User: How does a nanobody grip a helical surface crowded with positively charged lysines, where an exposed tyrosine and a few greasy side chains sit among the charges? The target is the small ribosomal subunit protein bS20, from bacteria.
Target sequence: MANTKTAKKQILVSRRNQERNVHFKTMLKTSIKKARTAMAGEDKEAAKAALDAAVKRIYKSATKRLIKKQNASRKVSRLMLAFNRQFGEKAEA
Starting nanobody sequence: QVKLQESGGGLVQPGGSLRLSCASSVPIAGFIFMGWYRQAPGKQRELVAGIPLGGGPAYADSVKGRFTISRDDAKNTVFLQMNSLTTEDTAVYYCNAHDFLRDRVYEYWGQGTQVTVSS

Computed backbone of the complex, before any changes:
Amino acid sequence: MANTKTAKKQILVSRRNQERNVHFKTMLKTSIKKARTAMAGEDKEAAKAALDAAVKRIYKSATKRLIKKQNASRKVSRLMLAFNRQFGEKAEA
Amino acid sequence: QVKLQESGGGLVQPGGSLRLSCASSVPIAGFIFMGWYRQAPGKQRELVAGIPLGGGPAYADSVKGRFTISRDDAKNTVFLQMNSLTTEDTAVYYCNAHDFLRDRVYEYWGQGTQVTVSS
Repeated sequence: MANTKTAKKQILVSRRNQERNVHFKTMLKTSIKKARTAMAGEDKEAAKAALDAAVKRIYKSATKRLIKKQNASRKVSRLMLAFNRQFGEKAEA
Repeated sequence: QVKLQESGGGLVQPGGSLRLSCASSVPIAGFIFMGWYRQAPGKQRELVAGIPLGGGPAYADSVKGRFTISRDDAKNTVFLQMNSLTTEDTAVYYCNAHDFLRDRVYEYWGQGTQVTVSS
């Protein structure tokens, strides 16, 4: 005979896990978009703050297994290089 | 405590080559990012090469095609091969690593090694 209490608990836990994962995925996408938008602007301090927040969010998402560590590592590397391309010191021509 | 130590810097003529090494006091296989930054006099520190965990290396446009980052997990060492050097590459080069444990980012820096490209 199936255990109805155990089945109801599993449904509630699954719903909470799904809601939490959607929340973290939305925060990740928002953070990356904010960093890329700030890098397209002229305010280096705002872009640096947005970059730092995105890096932290990307790594947190990897720890929560929402993305693989390798994917997180590539996303961070590309964001850091994008920041450097926009705000890094230019070589004299 | 994680320690990164750079070596291989020095004086070299334009067009020359150098190979930088960054030795880690702990296994590098667990780091989710390792990279090389440089800081020229009067300029800000900039990322020149990164090697992500499980991905291919990426380079700043100013060094692409001339610099190669690589890692040797058995030696706990990351290398930067620098070819076709110019005076614009003169800088202190820093090794950087990211480790991510329990929702925290641990960022480590070496002390730097001077590279001088001069006639």

Model: It has to satisfy charge and bury grease at once. In the modelled starting complex, binder framework residue L47 packs on target M80 and L81, binder D61 forms a salt bridge with target R85, and the three CDR loops cover the helices around target Y59 and S73. Everything here, poses and rankings alike, comes from a computational model scoring predicted interfaces, not from measurement. Residues are numbered sequentially along each chain.

User: Take a first variant with three substitutions: I32→N in CDR1, and H98→V and F100→Y in CDR3. I32 packs on target Y59 and K69, and its backbone hydrogen-bonds to S73. H98 hydrogen-bonds to target Y59 and packs on Y59 and M80. F100 packs on target Y59, K60 and T63. After these changes, how well does the binder bind?

Model: Probably far less well than before, so the working design stays as it is. The model finds no placement it trusts, which leaves no new contacts to read. One possible reason is that valine's side chain cannot replace the hydrogen bond H98 makes, but three changes came together and none can be singled out.

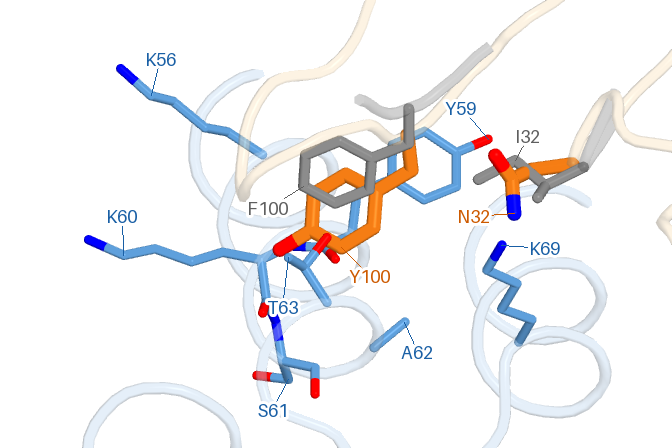
Close-up of F100→Y and I32→N, laid onto the earlier design's pose, with the old side chains in gray, the new ones in orange and target residues including Y59, K60, T63 and K69 in blue. The close-ups each come from a single predicted structure, whose polar contacts are dashed; the text counts only contacts that most of the models share.

User: The next variant puts P52→Q, L53→N and G54→S into CDR2, plus F100→Y in CDR3. P52 packs on target S73 and R74. L53 packs on K69 and Q70, with a backbone hydrogen bond to S73. G54 only grazes Q70 and R74, and F100 has the contacts already described. We are trying to decide which designs to keep, so should this one bind the target worse than the running best?

Model: Yes, much worse than the reference, by prediction, and the working design is unchanged. Again no reliable pose emerges. Glutamine is longer and more flexible than proline, which may not suit position 52, but the contacts don't show which of the four substitutions does the harm.

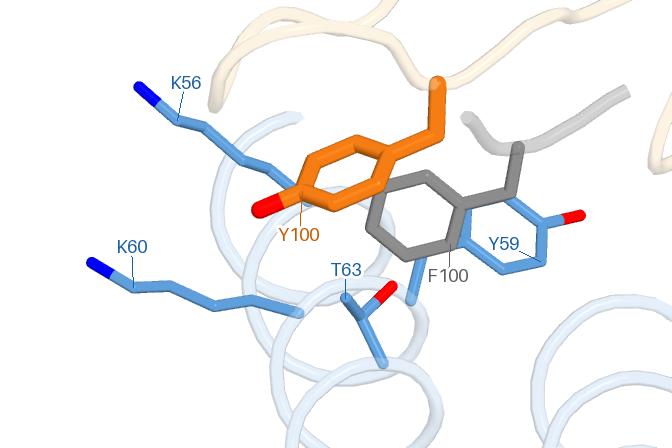
Close-up of F100→Y beside target residues K56, Y59, K60 and T63.

User: Now G30→S and F33→I in CDR1, with H98→V and V105→Y in CDR3. G30 has no steady contact, F33 packs on target S77 and M80, H98 bonds to and packs on Y59 as before, and V105 packs on Y59. Could this weaken the interaction with the target?

Model: Yes, it likely weakens it a great deal, and the working design is kept. The model cannot place this variant with confidence. H98→V also appeared in the first variant, so the loss of histidine's polar group is a reasonable suspect, though not an isolated one.

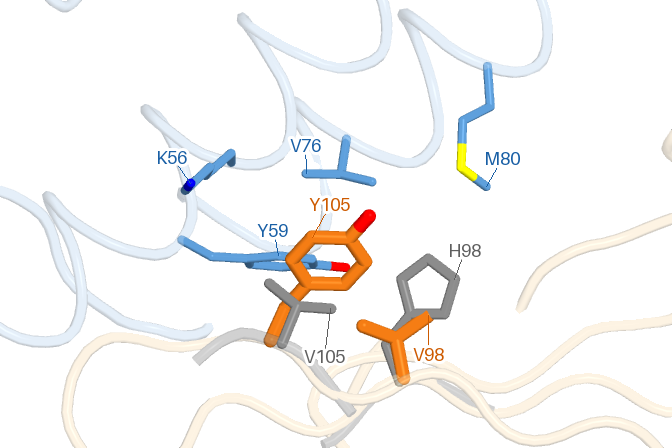
Close-up of V105→Y and H98→V, laid onto the earlier design's pose, near target residues K56, Y59, V76 and M80.

User: Try just two substitutions, I32→N and V105→Y. I32 lies against target Y59 and K69 and has the backbone bond to S73; V105 lies against Y59. How well does the binder bind after that?

Model: Probably about as well as before, so the working design is not replaced. N32 still packs on target Y59 and keeps the backbone hydrogen bond to S73, losing only K69. Y105 still packs on Y59. Contacts this similar fit an unchanged prediction, and suggest both positions tolerate the swap, at least together.

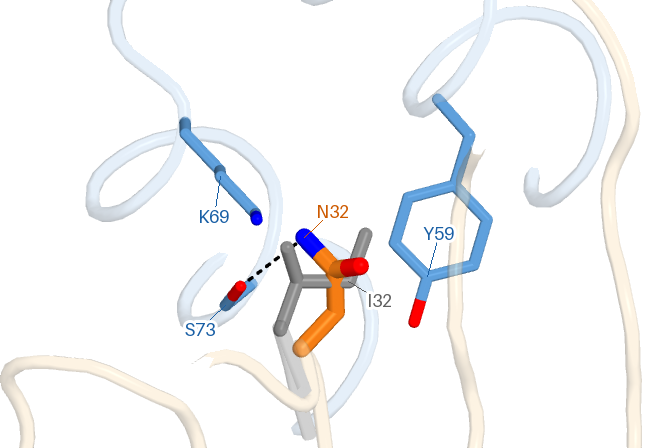
Close-up of I32→N with target residues Y59, K69 and S73.

User: Keep V105→Y but pair it with H98→V. V105 packs on target Y59, while H98 both hydrogen-bonds to Y59 and packs on Y59 and M80. Would you expect this variant to bind worse than the running best?

Model: Yes, far worse than the reference, according to the model, and the working design stands. No dependable pose is found. Since V105→Y made little difference alongside I32→N, suspicion falls on H98→V: valine is greasy and its side chain cannot hydrogen-bond.

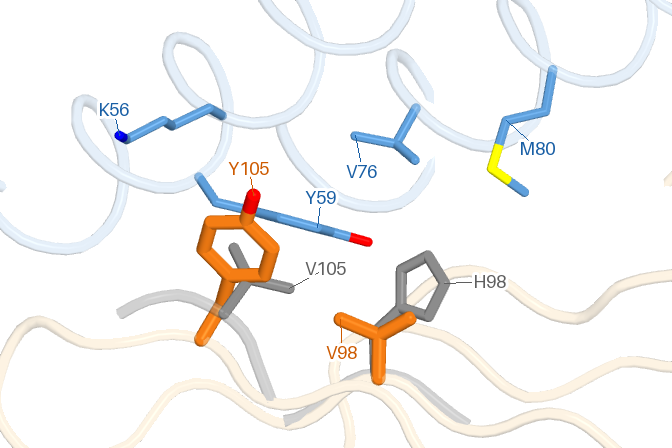
Close-up of V105→Y and H98→V, laid onto the earlier design's pose, with target residues K56, Y59, V76 and M80.

User: In CDR2, consider G50→E with L53→F. G50 just brushes target S77. L53 packs on K69 and Q70 and has its backbone bond to S73. Could the pair weaken the interaction?

Model: Yes, it likely weakens it severely, and the working design carries on unaltered. The predicted placement is too uncertain to interpret. Glutamate brings both bulk and charge to a spot where glycine had neither, which may be hard to accommodate, but the larger ring at 53 could equally contribute.

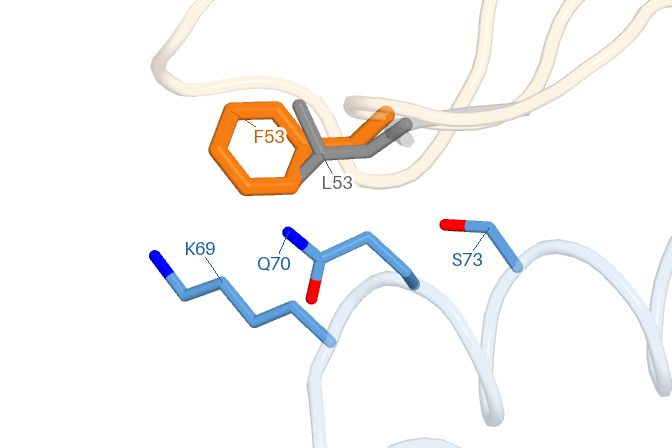
Close-up of L53→F near target residues K69, Q70 and S73.

User: Next come F33→I, F100→Y and V105→Y. F33 packs on target S77 and M80, F100 on Y59, K60 and T63, and V105 on Y59. After these substitutions, how well does the binder bind?

Model: Probably less well than before, though the predicted drop is not among the large ones. The working design remains. There is no trustworthy pose, so the contacts offer no explanation, and the three substitutions cannot be separated.

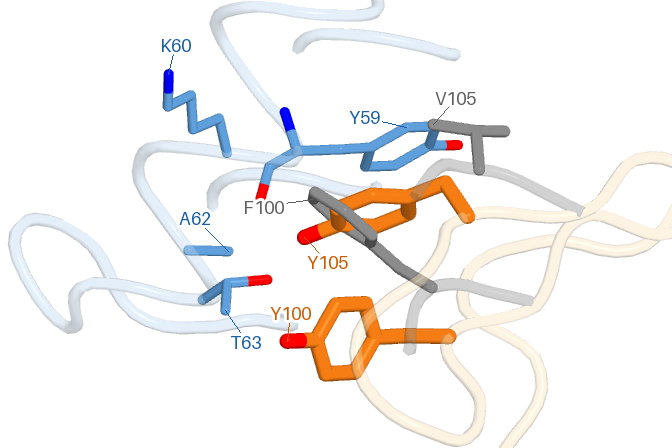
Close-up of V105→Y and F100→Y, laid onto the earlier design's pose, near target residues Y59, K60, A62 and T63.

User: Keep F33→I and F100→Y from that set, leave V105 alone, and add A58→F in CDR2. A58 barely reaches target S77 and L81; F33 and F100 have the contacts just given. Should this variant bind worse than the running best?

Model: No, it should bind better, and it becomes the working design, carrying I33, F58 and Y100. In its shifted pose, F58 packs on target S77, M80 and L81, I33 on V76, and Y100 on K60. Binder D103 gains a salt bridge with target K60 and a backbone hydrogen bond to K56, while the H98 bond to Y59 and the I32 backbone bond to S73 drop out. A likely reason is that phenylalanine covers more of the greasy M80 and L81 patch than alanine can, although A58→F was not tested alone.

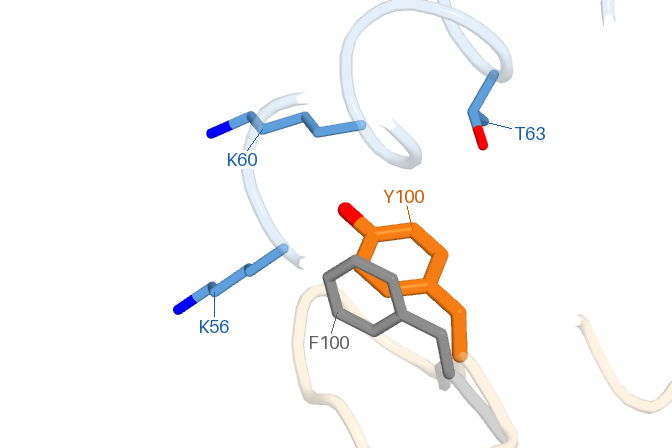
Close-up of F100→Y, with the old binder laid onto the new pose, near target residues K56, K60 and T63.

User: On that new design, make I32→N, D103→G, V105→Y and E107→H. I32 now packs on target Y59, D103 has the salt bridge with K60 and the backbone bond to K56, V105 packs on K56, and E107 has no steady contact. Could this weaken the interaction?

Model: Unlikely; the prediction is that it strengthens it, and all four substitutions join the working design. The pose shifts again. N32 packs on target Y59 and hydrogen-bonds to S73 through both backbone and side chain, and Y105 now packs on V55 and Y59. G103 hardly meets T63, and H107 still has no steady contact. Tyrosine's larger aromatic surface may help at 105, and evidently the D103 salt bridge can be given up in this company. No single change earns the credit.

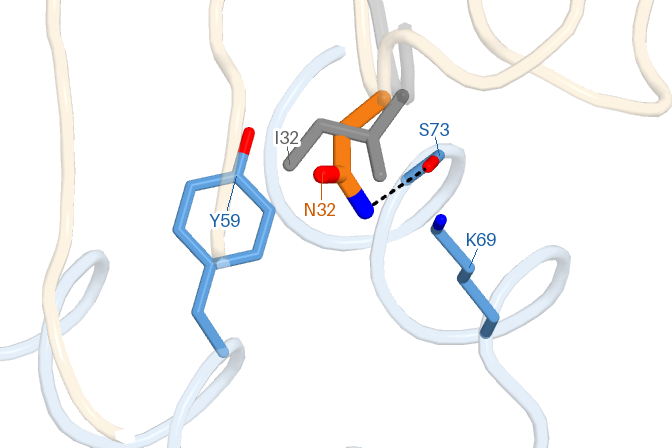
Close-up of I32→N, with the old binder laid onto the new pose, near target residues Y59, K69 and S73.

User: From there, try F31→L in CDR1 with H98→V and R102→G in CDR3. F31 and R102 have no steady target contact, whereas H98 again hydrogen-bonds to target Y59 and packs on Y59 and M80. How well does this binder bind?

Model: Probably much less well than before, so the working design is retained. The model offers no pose worth trusting. Of the three, only H98 was touching the target, so losing its polar contact is the likeliest cause, though still an inference.

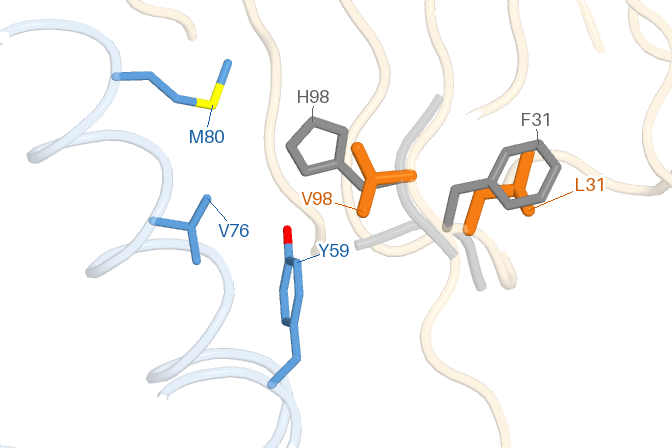
Close-up of H98→V and F31→L, laid onto the earlier design's pose, with target residues Y59, V76 and M80.

User: Here is a broader change: G30→D in CDR1, with P52→L, L53→I and G54→K in CDR2. G30's backbone hydrogen-bonds to target K69, P52 packs on S73 and S77, L53 on K69 and Q70, and G54 skims Q70. Is this variant expected to bind worse than the reference?

Model: Yes, far worse, by prediction, and the working design does not change. The binder settles in a different pose, where L52 packs on target K56 and D30, I53 and K54 make no steady contact. Adding a positive lysine against a lysine-rich surface may be part of the problem, but four changes came at once.

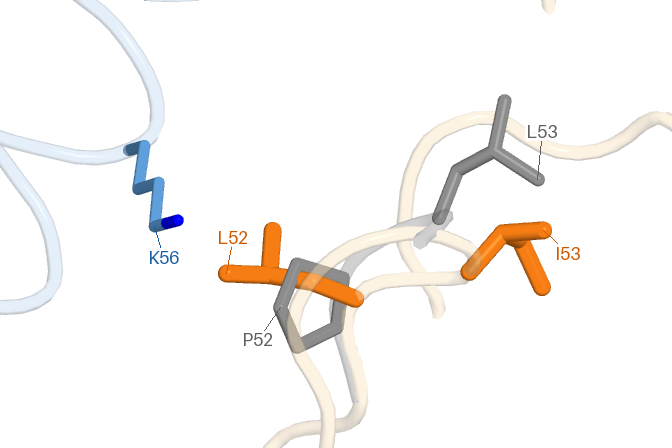
Close-up of P52→L and L53→I, with the old binder laid onto the new pose, near target residue K56.

User: What about F58→L with Y105→F? F58 packs on target S77, M80 and L81, and Y105 on V55 and Y59. Could that weaken the interaction?

Model: Yes, it likely weakens it greatly, leaving the working design in place. No firm pose results. Leucine is greasy but lacks phenylalanine's aromatic ring, which may matter at 58; the loss of tyrosine's hydroxyl at 105 cannot be ruled out.

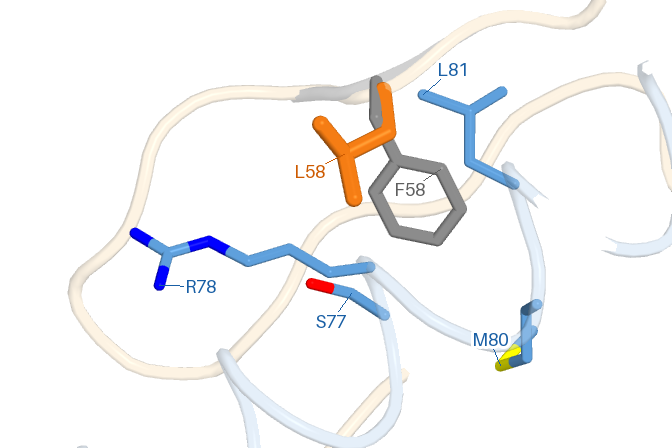
Close-up of F58→L, laid onto the earlier design's pose, near target residues S77, R78, M80 and L81.

User: Return to H98→V and R102→G, this time without the CDR1 change. H98 holds target Y59 by a hydrogen bond and packs on Y59 and M80; R102 has no steady contact. After this, how well does the binder bind?

Model: Probably far less well than before, and the working design holds its place. The pose is once more unreliable. F31→L is therefore not needed for the large predicted loss, and H98, the only one of the pair in contact, remains the likelier culprit.

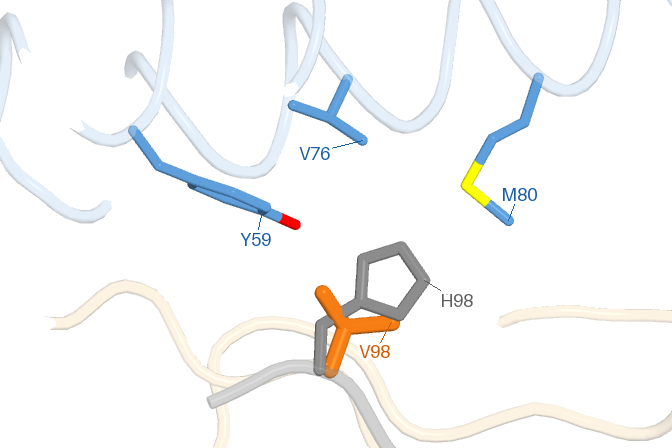
Close-up of H98→V, laid onto the earlier design's pose, with target residues Y59, V76 and M80.

User: Now P52→I and G54→N in CDR2. P52 packs on target S73 and S77, and G54 lightly touches Q70. Should we expect this one to bind worse than the running best?

Model: Yes, worse than the reference, the model suggests, so the working design is not updated. I52 packs on target S73, R74 and S77, and N54 still only touches Q70 lightly. Elsewhere I33 gains S73, Q44 gains K44 and L47 gains L81, while L53 loses K69 and Q70. More contacts appear than vanish, so the contact pattern doesn't explain the decline.

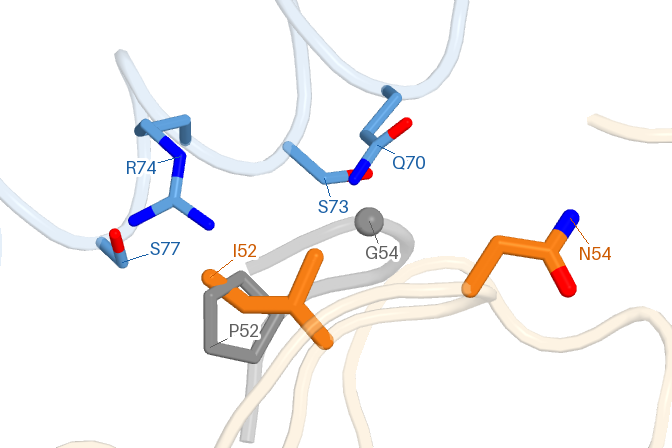
Close-up of P52→I and G54→N with target residues Q70, S73, R74 and S77.

User: Four more: L53→I, F58→I and Y59→F in CDR2, and Y100→W in CDR3. L53 packs on target K69 and Q70, F58 on S77, M80 and L81, and Y100 on Y59, K60 and T63. The binder's own Y59 barely meets target L81. Could this weaken the interaction?

Model: Yes, it likely weakens it by a wide margin, and the working design persists. The model gives no settled pose. F58→I removes an aromatic ring from the greasy patch, as F58→L did, which may contribute, but the other three substitutions cannot be cleared.

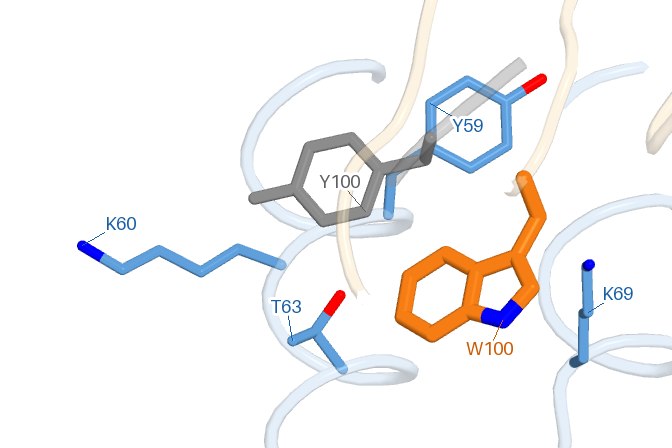
Close-up of Y100→W, laid onto the earlier design's pose, near target residues Y59, K60, T63 and K69.

User: Consider H98→V with L101→P. H98 has its hydrogen bond to target Y59 and its packing on Y59 and M80, and L101 has no steady contact. How well does the binder bind with both?

Model: Probably much less well than before; the working design stays. Here the new contacts can be read: V98 makes no steady contact at all, nor does P101. The pose shifts, and the hydrogen bonds from G30 to target K69 and from N32 to S73 disappear. Losing histidine's polar side chain is a plausible cause, though a proline in the loop could also disturb it.

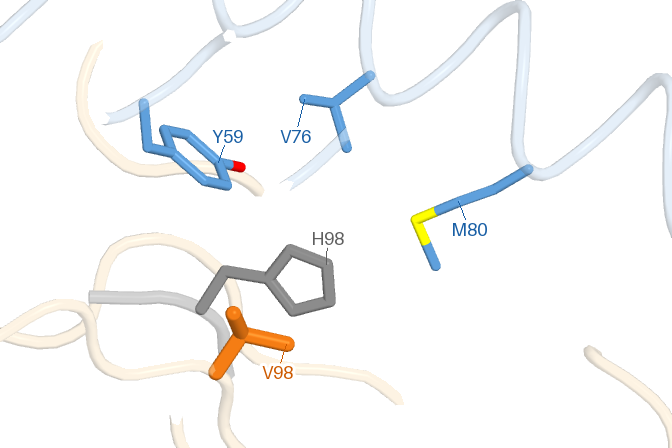
Close-up of H98→V with target residues Y59, V76 and M80.

User: Then I33→L in CDR1 with L53→T in CDR2. I33 packs on target V76 and S77, and L53 on K69 and Q70. Would this variant bind the target worse than the running best?

Model: No, it should bind better, by prediction, and both substitutions are carried forward. L33 packs on target M80, while T53 barely meets S73. Y100 and Y105 each add packing on K56, and Q44 adds packing on K44. The hydrogen bonds from G30 to K69 and from N32 to S73 are lost, so they do not seem essential. Leucine against methionine is a sound greasy match, but the two changes are not separated.

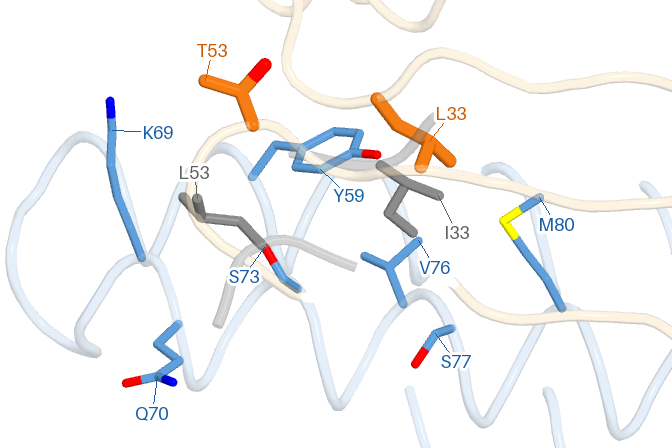
Close-up of I33→L and L53→T near target residues including K69, Q70, S73, V76 and M80.

User: Which design is the overall best, and how does it compare with the start?

Model: It is this last one, predicted to bind far better than the starting nanobody. It differs from the start by I32→N, F33→L, L53→T, A58→F, F100→Y, D103→G, V105→Y and E107→H.
Final nanobody sequence: QVKLQESGGGLVQPGGSLRLSCASSVPIAGFNLMGWYRQAPGKQRELVAGIPTGGGPFYADSVKGRFTISRDDAKNTVFLQMNSLTTEDTAVYYCNAHDYLRGRYYHYWGQGTQVTVSS

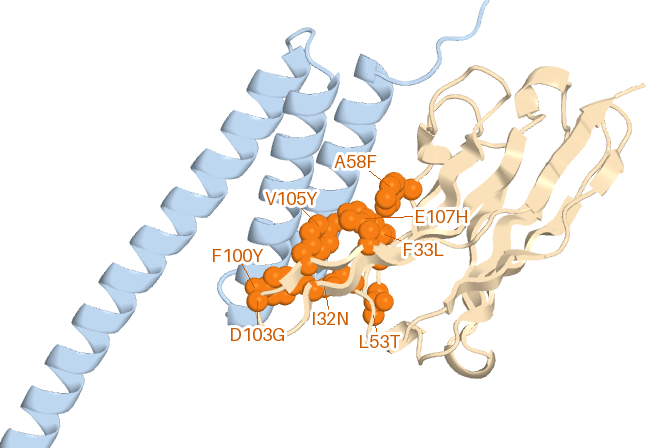
The whole final complex, with the target in pale blue, the binder in pale orange and the side chains that differ from the start as orange spheres.

User: So what does this target want from a binder?

Model: The predictions favor a histidine at binder position 98, hydrogen-bonded to target Y59 and packed on Y59 and M80. Every variant with H98→V falls far behind, though always with another substitution beside it. They also favor phenylalanine at 58 over the greasy patch of S77, M80 and L81; leucine and isoleucine there appear only in much weaker variants, again in company.

Around target K56, Y59 and K60, tyrosines at 100 and 105 serve the best design. Tryptophan at 100 and phenylalanine at 105 appear only in losing combinations, so their own effects are unknown. Position 33 suits a greasy side chain, with leucine on M80 in the final design. Position 32 accepts asparagine, and 53 accepts threonine despite its scant contact.

The framework edge is never altered, so its value is read from contacts alone: L47 packs on target M80 and N84, D61 pairs with R85, Q44 and K43 meet K44 and E89, and E46 hydrogen-bonds to the backbone of E89.

As for what to avoid, the predictions favor leaving H98 and P52 alone; glutamine, leucine and isoleucine at 52 all come in weaker variants. They also give reason for caution about charge at glycines 50 and 54. Finally, counting contacts is a poor guide: the best design gives up several hydrogen bonds and a salt bridge gained along the way, yet is still predicted to bind best.